# Mutational analysis of a minibinder against a phage VRR-NUC domain protein

The binder covered a surface of helix, loop and strand on a VRR-NUC domain-containing protein from Caudoviricetes, where lysines and polar groups lay alongside exposed nonpolar side chains. All structures and binding outcomes described here were computed predictions, not measurements.

Target sequence: MRAAKVDANQKEIVEALRKIGCTVQILSSVGKGCPDILIGFRGSNYLAELKDGKKPKSEQKLTPDQVKWHSLWNGQVNVINSVEDAIKLVNK

Starting binder sequence: MSEEEKKKLAYGAYRIVLLQSKVNNLTAEEFYEMAKDYLDEIVAEVLKDPELKEAYLKFLKENPPESPELYEGYKKIVEEVEREQ

Backbone model:
């Protein structure tokens, strides 16, 4: 089947988070710079942008919409570029 | 955008560079390049107001990166902002 390409990095990160006991809500369809996921774990919530850590670092910068959303949000927004980063975030 | 929102945008863009420097383990050159990109794409418009530029410079000087290895890139960004009108 030639469906739209699935972001393998996002799928891998979300699967790993769920495997260790996080709940994860995908937010990608909201748009306008909204972070990609909301993570619940051990009583805490984490908003996170997902970037592909395998790409050149210049390609991992946030878009202008994402910078605006992140900057104007009165809570924390995180950046995750790998499974390792995701696990570190929720265990800190 | 209100003045307060413009400050949040400018400060936030720099804080994102600080965050990504840790997440991506940036070199000083990579730190400068990312900060320069955000400066040019987002922050430069805010800095057209001289009062906001003054506040932003104060903010930058008060918020150096934690890692001394990034200081060459950080200094270049501060100098870049000082040169802009």
């Amino acid at each position: 089947m030639r469906a739209a390409k699935v972001d393998a990095n996002q799928k891998e990160i979300v699967e790993a988070l769920r495997k260790i006991g996080c709940t994860v809500q995908i937010l990608s369809s909201v748009g306008k710079g909204c972070p990609d996921i909301l993570i619940g774990f051990r009583g805490s919530n984490y908003l996170a942008e997902l970037k592909d850590g395998k790409k050149p670092k210049s390609e991992q910068k946030l878009t202008p919409d994402q910078v605006k959303w992140h900057s104007l949000w009165n809570g924390q927004v995180n950046v995750i570029n790998s499974v390792e980063d995701a696990i570190k975030l929720v265990n800190k | 955008m209100s003045e307060e929102e413009k400050k949040k945008l400018a400060y936030g863009a720099y804080r994102i560079v600080l965050l990504q420097s840790k997440v991506n383990n940036l070199t000083a050159e990579e730190f400068y390049e990312m900060a320069k990109d955000y400066l040019d794409e987002i922050v430069a418009e805010v800095l057209k107001d001289p009062e906001l530029k003054e506040a932003y410079l104060k903010f930058l000087k008060e918020n150096p990166p934690e890692s001394p290895e990034l200081y060459e890139g950080y200094k270049k960004i501060v100098e870049e902002v000082e040169r802009e009108q």

The 85-residue binder engaged this surface mainly through two helices. The first ran from K8, beside target L72 and N74, to N24, beside target K57 and Q60. The second faced target K57, K61, P64 and V67. Each design was made from, and compared with, the best sequence so far, termed the reference. All mutations were in the binder.

1. L26V with E41P made predicted binding much weaker. In the reference, loop residue L26 rested against target K57, and E41 formed a salt bridge with target K61. The mutant could not be placed reliably on the target. Proline removed the charge and, lacking a backbone amide hydrogen, may also have disrupted the second helix.

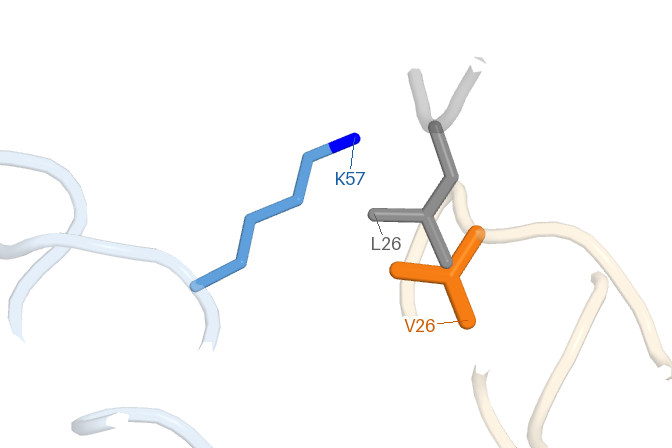
L26V beside target K57, with the old side chain in gray, the new one in orange and the target in blue. Each close-up shows one of several predicted models, with close polar atoms joined by dashes; the text counts only contacts that most of the models share.

2. L19K and I42M together were predicted to be highly deleterious. L19 had made nonpolar contact with target V79, and I42 with target P64 and V67. No dependable complex emerged. Because methionine kept position 42 nonpolar, the charge introduced beside V79 was the likelier cause.

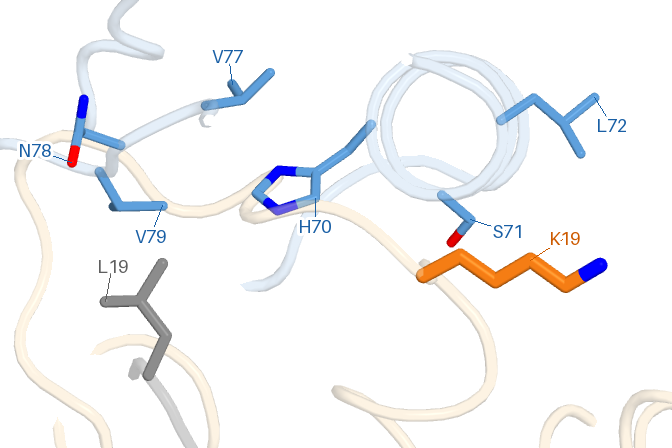
L19K, overlaid on the reference pose, near target V77, N78 and V79.

3. The design carrying E30A and E41Q was predicted to bind far worse. These glutamates had paired with target K57 and K61, respectively, and without them the binding mode was uncertain. Glutamine is close to glutamate in size but neutral, so lost charge was a plausible explanation, along with the shorter reach of alanine.

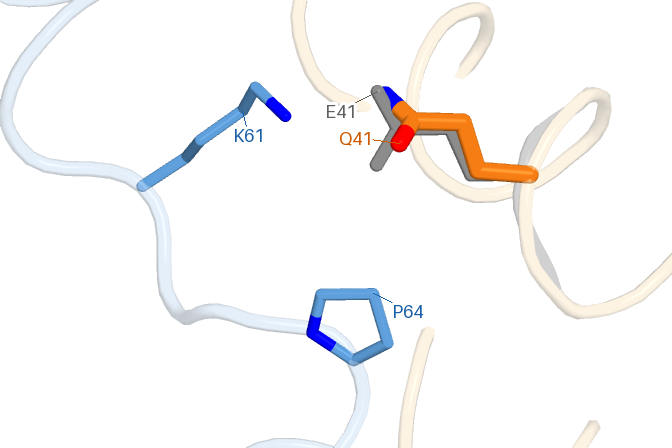
E41Q, overlaid on the reference pose, with target K61 and P64.

4. Combining E30L with D37Y was expected to hurt binding severely. E30 had formed a salt bridge with target K57, whereas D37 only grazed target K61. The new contacts could not be established, but removing acidic groups from a helix facing lysines probably reduced its charge complementarity.

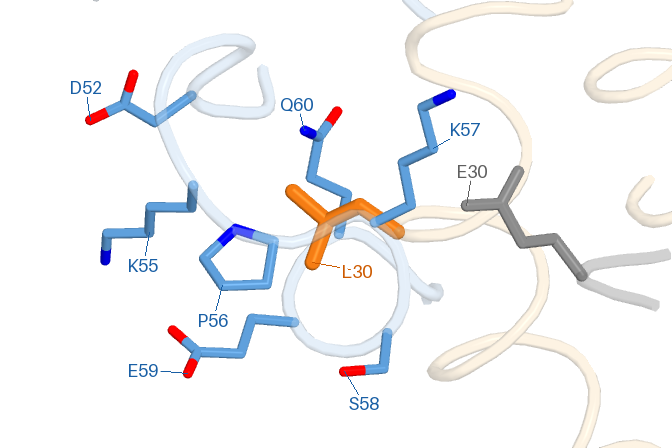
E30L, overlaid on the reference pose, near target P56, K57 and S58.

5. Predicted binding was far weaker with Q20D and E41D. Q20 had hydrogen-bonded to the backbone of target Q60, and E41 had reached target K61. No reliable pose remained. Aspartate is a methylene shorter than either original residue and lacks the donor group of glutamine, so it may have been unable to sustain these interactions.

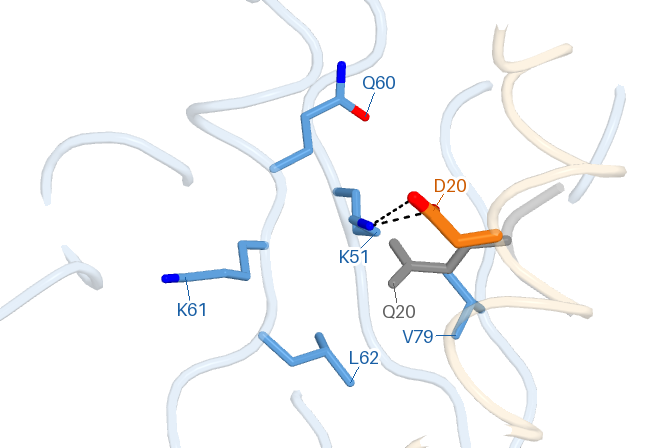
Q20D with target Q60, K61 and L62.

6. I16V paired with I42K was predicted to be strongly deleterious. I16 had nestled among target L62, V67 and H70, with I42 also meeting V67. The model gave no trustworthy arrangement for the mutant. Valine may have underfilled this patch, while lysine brought a positive charge toward a surface already rich in lysines.

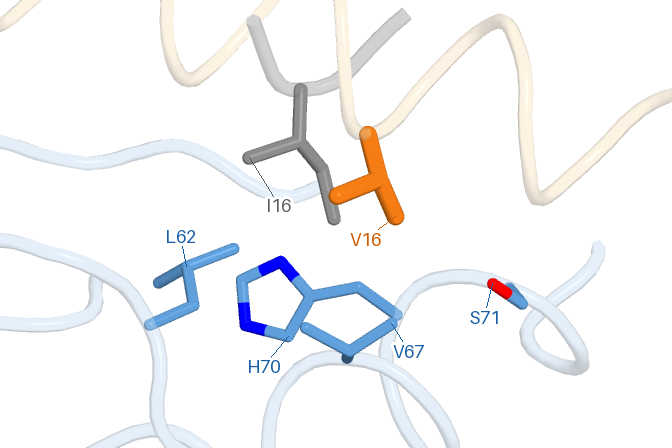
I16V among target L62, V67, H70 and S71.

7. With V23I and E30R, the design was predicted to bind much worse. V23 had lain against target N81, and E30 had paired with target K57. The binder's placement became uncertain. Repulsion between arginine and K57 offered a simpler explanation than the modest enlargement at position 23, although neither mutation was tested alone.

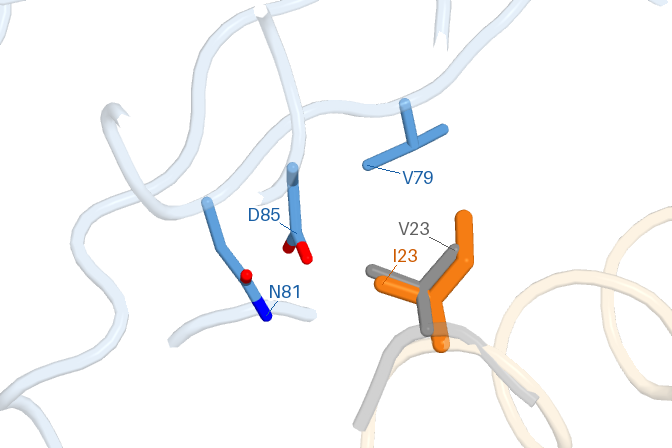
V23I near target V79, N81 and D85.

8. K8M and N24T greatly weakened predicted binding. K8 had leaned on target L72 and hydrogen-bonded to target N74. N24 had bonded to target Q60 and also made a backbone hydrogen bond with target K57. No convincing complex was obtained, perhaps because methionine lacked the amino group of lysine and threonine the reach of asparagine.

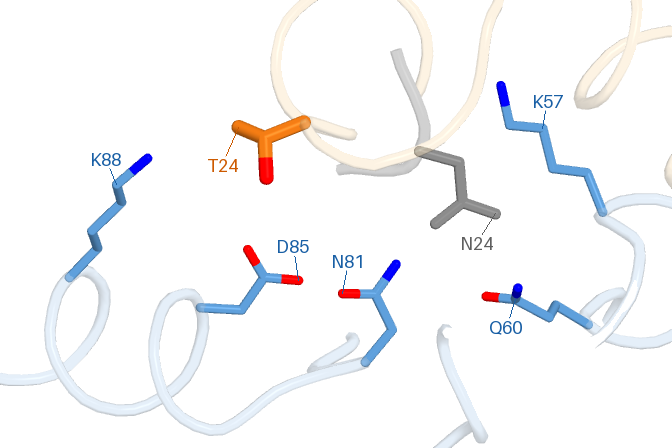
N24T, overlaid on the reference pose, with target K57, Q60 and N81.

9. G12L with N24E was expected to hurt binding considerably. G12 had made only glancing contact with target S71, while N24 engaged target K57 and Q60. The mutant's contacts were unresolved. Leucine may have crowded a close approach between the helices, or glutamate may have been a poor substitute for the neutral amide.

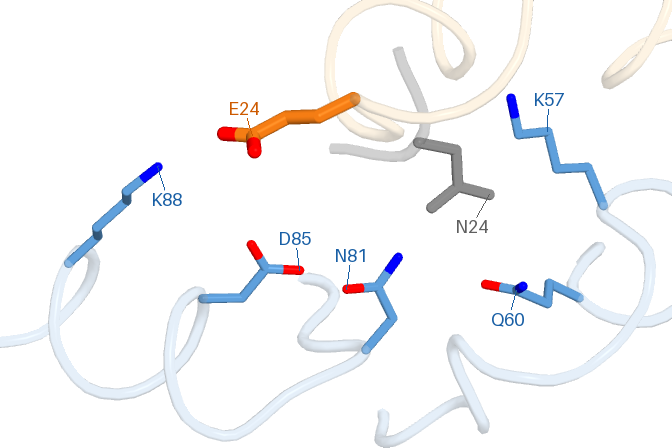
N24E, overlaid on the reference pose, near target K57, Q60 and D85.

10. G12T and N24F gave much weaker predicted binding. Threonine added a branched side chain opposite target S71, and phenylalanine had no side-chain group to replace the hydrogen bond to target Q60. Either change could have accounted for the absence of a credible pose. The starting sequence remained the reference.

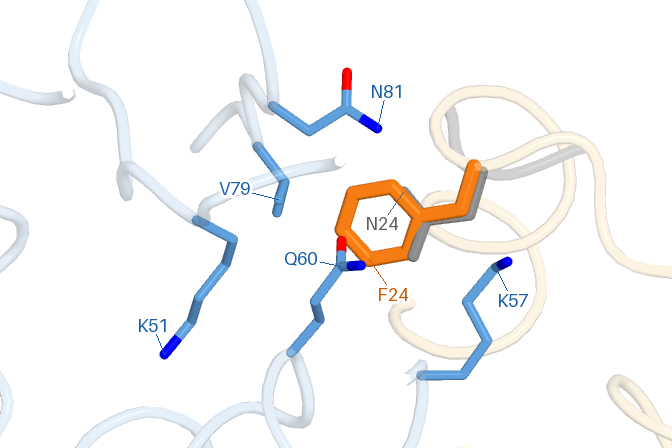
N24F with target K57, Q60, V79 and N81.

11. The design carrying L19I and I42N was predicted to bind better and became the reference. I19 preserved the contact with target V79, while N42 stayed against target V67 but no longer met target P64. These contacts did not explain the gain. Isoleucine may have fitted the strand better, or asparagine may have suited the edge of the interface.

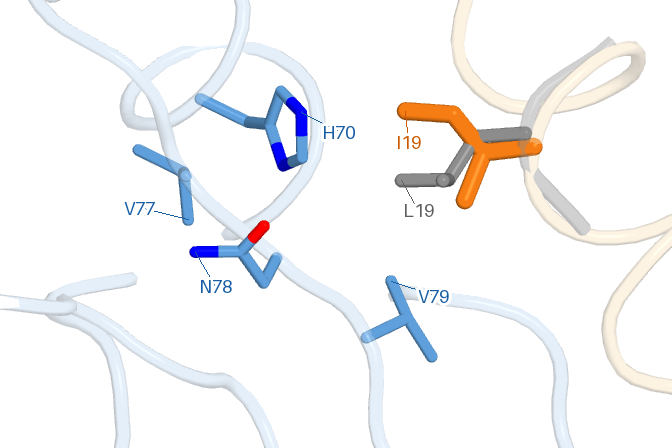
L19I beside target H70, V77, N78 and V79.

12. L9I and L26P together were predicted to be neutral, and neither was retained. Position 9 kept its contact with target K68 and exchanged target V67 for S71. Proline, which loops often accommodate, rested on target K57 as leucine had. Elsewhere, the hydrogen bond from K8 to target N74 and the reference's salt bridge from D37 to target K61 were lost without evident net cost.

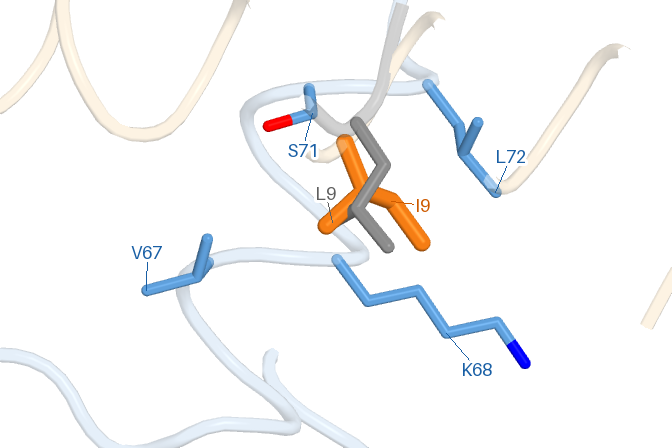
L9I among target V67, K68, S71 and L72.

13. Combining I19M with V43I made predicted binding stronger, and both were carried forward alongside N42. M19 lay against target V79, as isoleucine had, while position 43 had no persistent target contact before or after. Flexible methionine may have conformed better to the strand, although an indirect contribution from I43 within the binder could not be excluded.

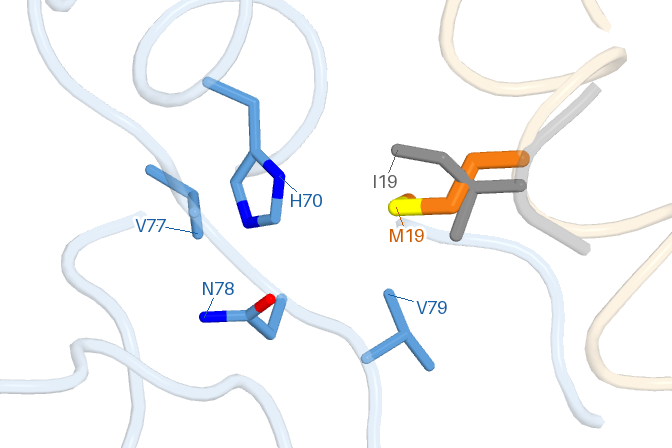
I19M with target H70, V77, N78 and V79.

14. K8H with E30W was predicted to be highly deleterious. H8 merely brushed target S71 and L72, giving up the packing on L72 and the hydrogen bond to target N74. W30 still touched target K57 but could not form the salt bridge, and binder N24 and L26 also lost their contacts with that lysine. The interface thus appeared to loosen at both ends.

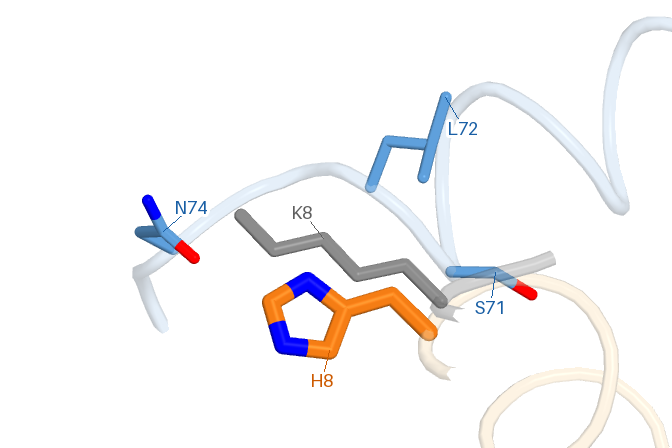
K8H near target S71, L72 and N74.

15. Predicted binding became far weaker with K8F and G12Y. Phenylalanine could not reproduce the hydrogen bond from K8 to target N74, and tyrosine put a large ring where glycine had skimmed target S71. Crowding was plausible, but there was no reliable complex in which to confirm it.

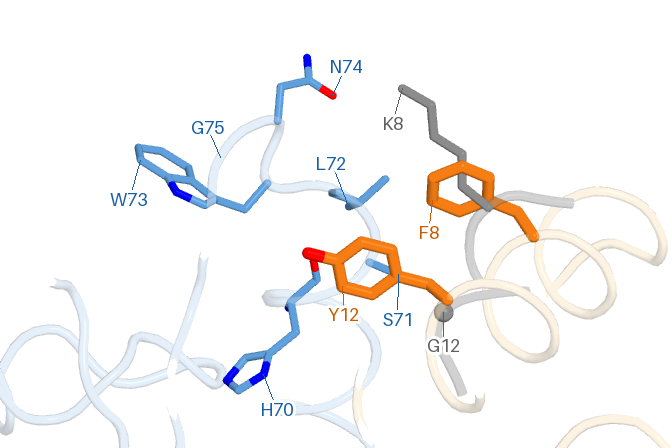
K8F and G12Y with target S71, L72, W73 and N74.

16. G12N and E30A were expected to hurt binding greatly. Asparagine added bulk opposite target S71, alanine removed the carboxylate that paired with target K57, and the binding mode was left undefined. The result agreed with earlier designs altered at either position, without showing which mattered more.

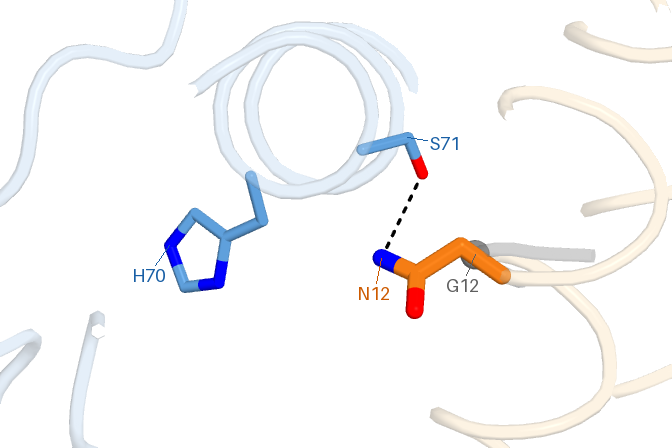
G12N opposite target H70 and S71.

17. With M19W and Q20Y, the design was predicted to bind much worse. W19 still contacted target V79. Y20 lay against target Q60 and hydrogen-bonded to it, replacing the bond from glutamine to that residue's backbone. However, binder N24 lost its own bond to Q60, and binder D37 no longer packed against target K61. The adjacent aromatic rings may have made their contacts at the expense of the surrounding fit.

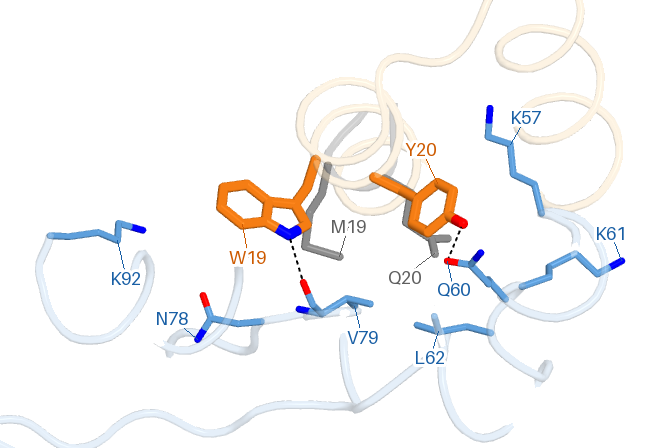
M19W and Q20Y with target Q60, K61, L62 and V79.

The best sequence overall was design 13, which differed from the start by L19M, I42N and V43I. It was predicted to bind far better than the starting binder, and its interface was modelled with confidence.

Final binder sequence: MSEEEKKKLAYGAYRIVLMQSKVNNLTAEEFYEMAKDYLDENIAEVLKDPELKEAYLKFLKENPPESPELYEGYKKIVEEVEREQ

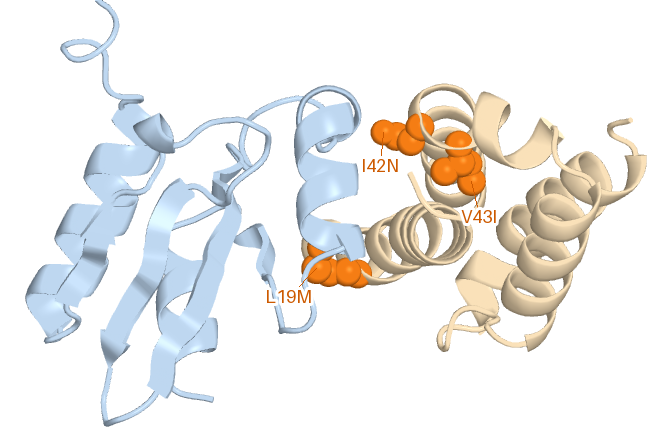
The final complex, with the target in pale blue, the binder in pale orange and side chains that differ from the start as orange spheres.

Because mutations were always made in pairs, preferences at individual positions remained inferences. On the binder's first helix, the predictions favored a nonpolar center, with I16 against target L62, V67 and H70 and a medium-sized hydrophobic residue at position 19 against target V79. Methionine occupied that site in the best design, whereas lysine and tryptophan appeared only in designs with much weaker predicted binding. Around this center, the favored side chains were hydrogen-bonding groups of suitable length: K8 for target N74, Q20 for the backbone of target Q60, and N24 for target Q60 and K57. Position 12 was best left as glycine.

On the second helix, the predictions favored acidic residues opposite the target's lysines, with E30 facing K57 and both D37 and E41 facing K61. Binder M34 and Y38 also lay against K61 but were never varied. Position 42 accepted a neutral amide beside target V67, and positions 9 and 26 tolerated isoleucine and proline. The predictions argued against removing or reversing the negative charges, shortening the polar side chains that reached the target, and adding bulk at position 12 or aromatic rings along the contact face of the first helix.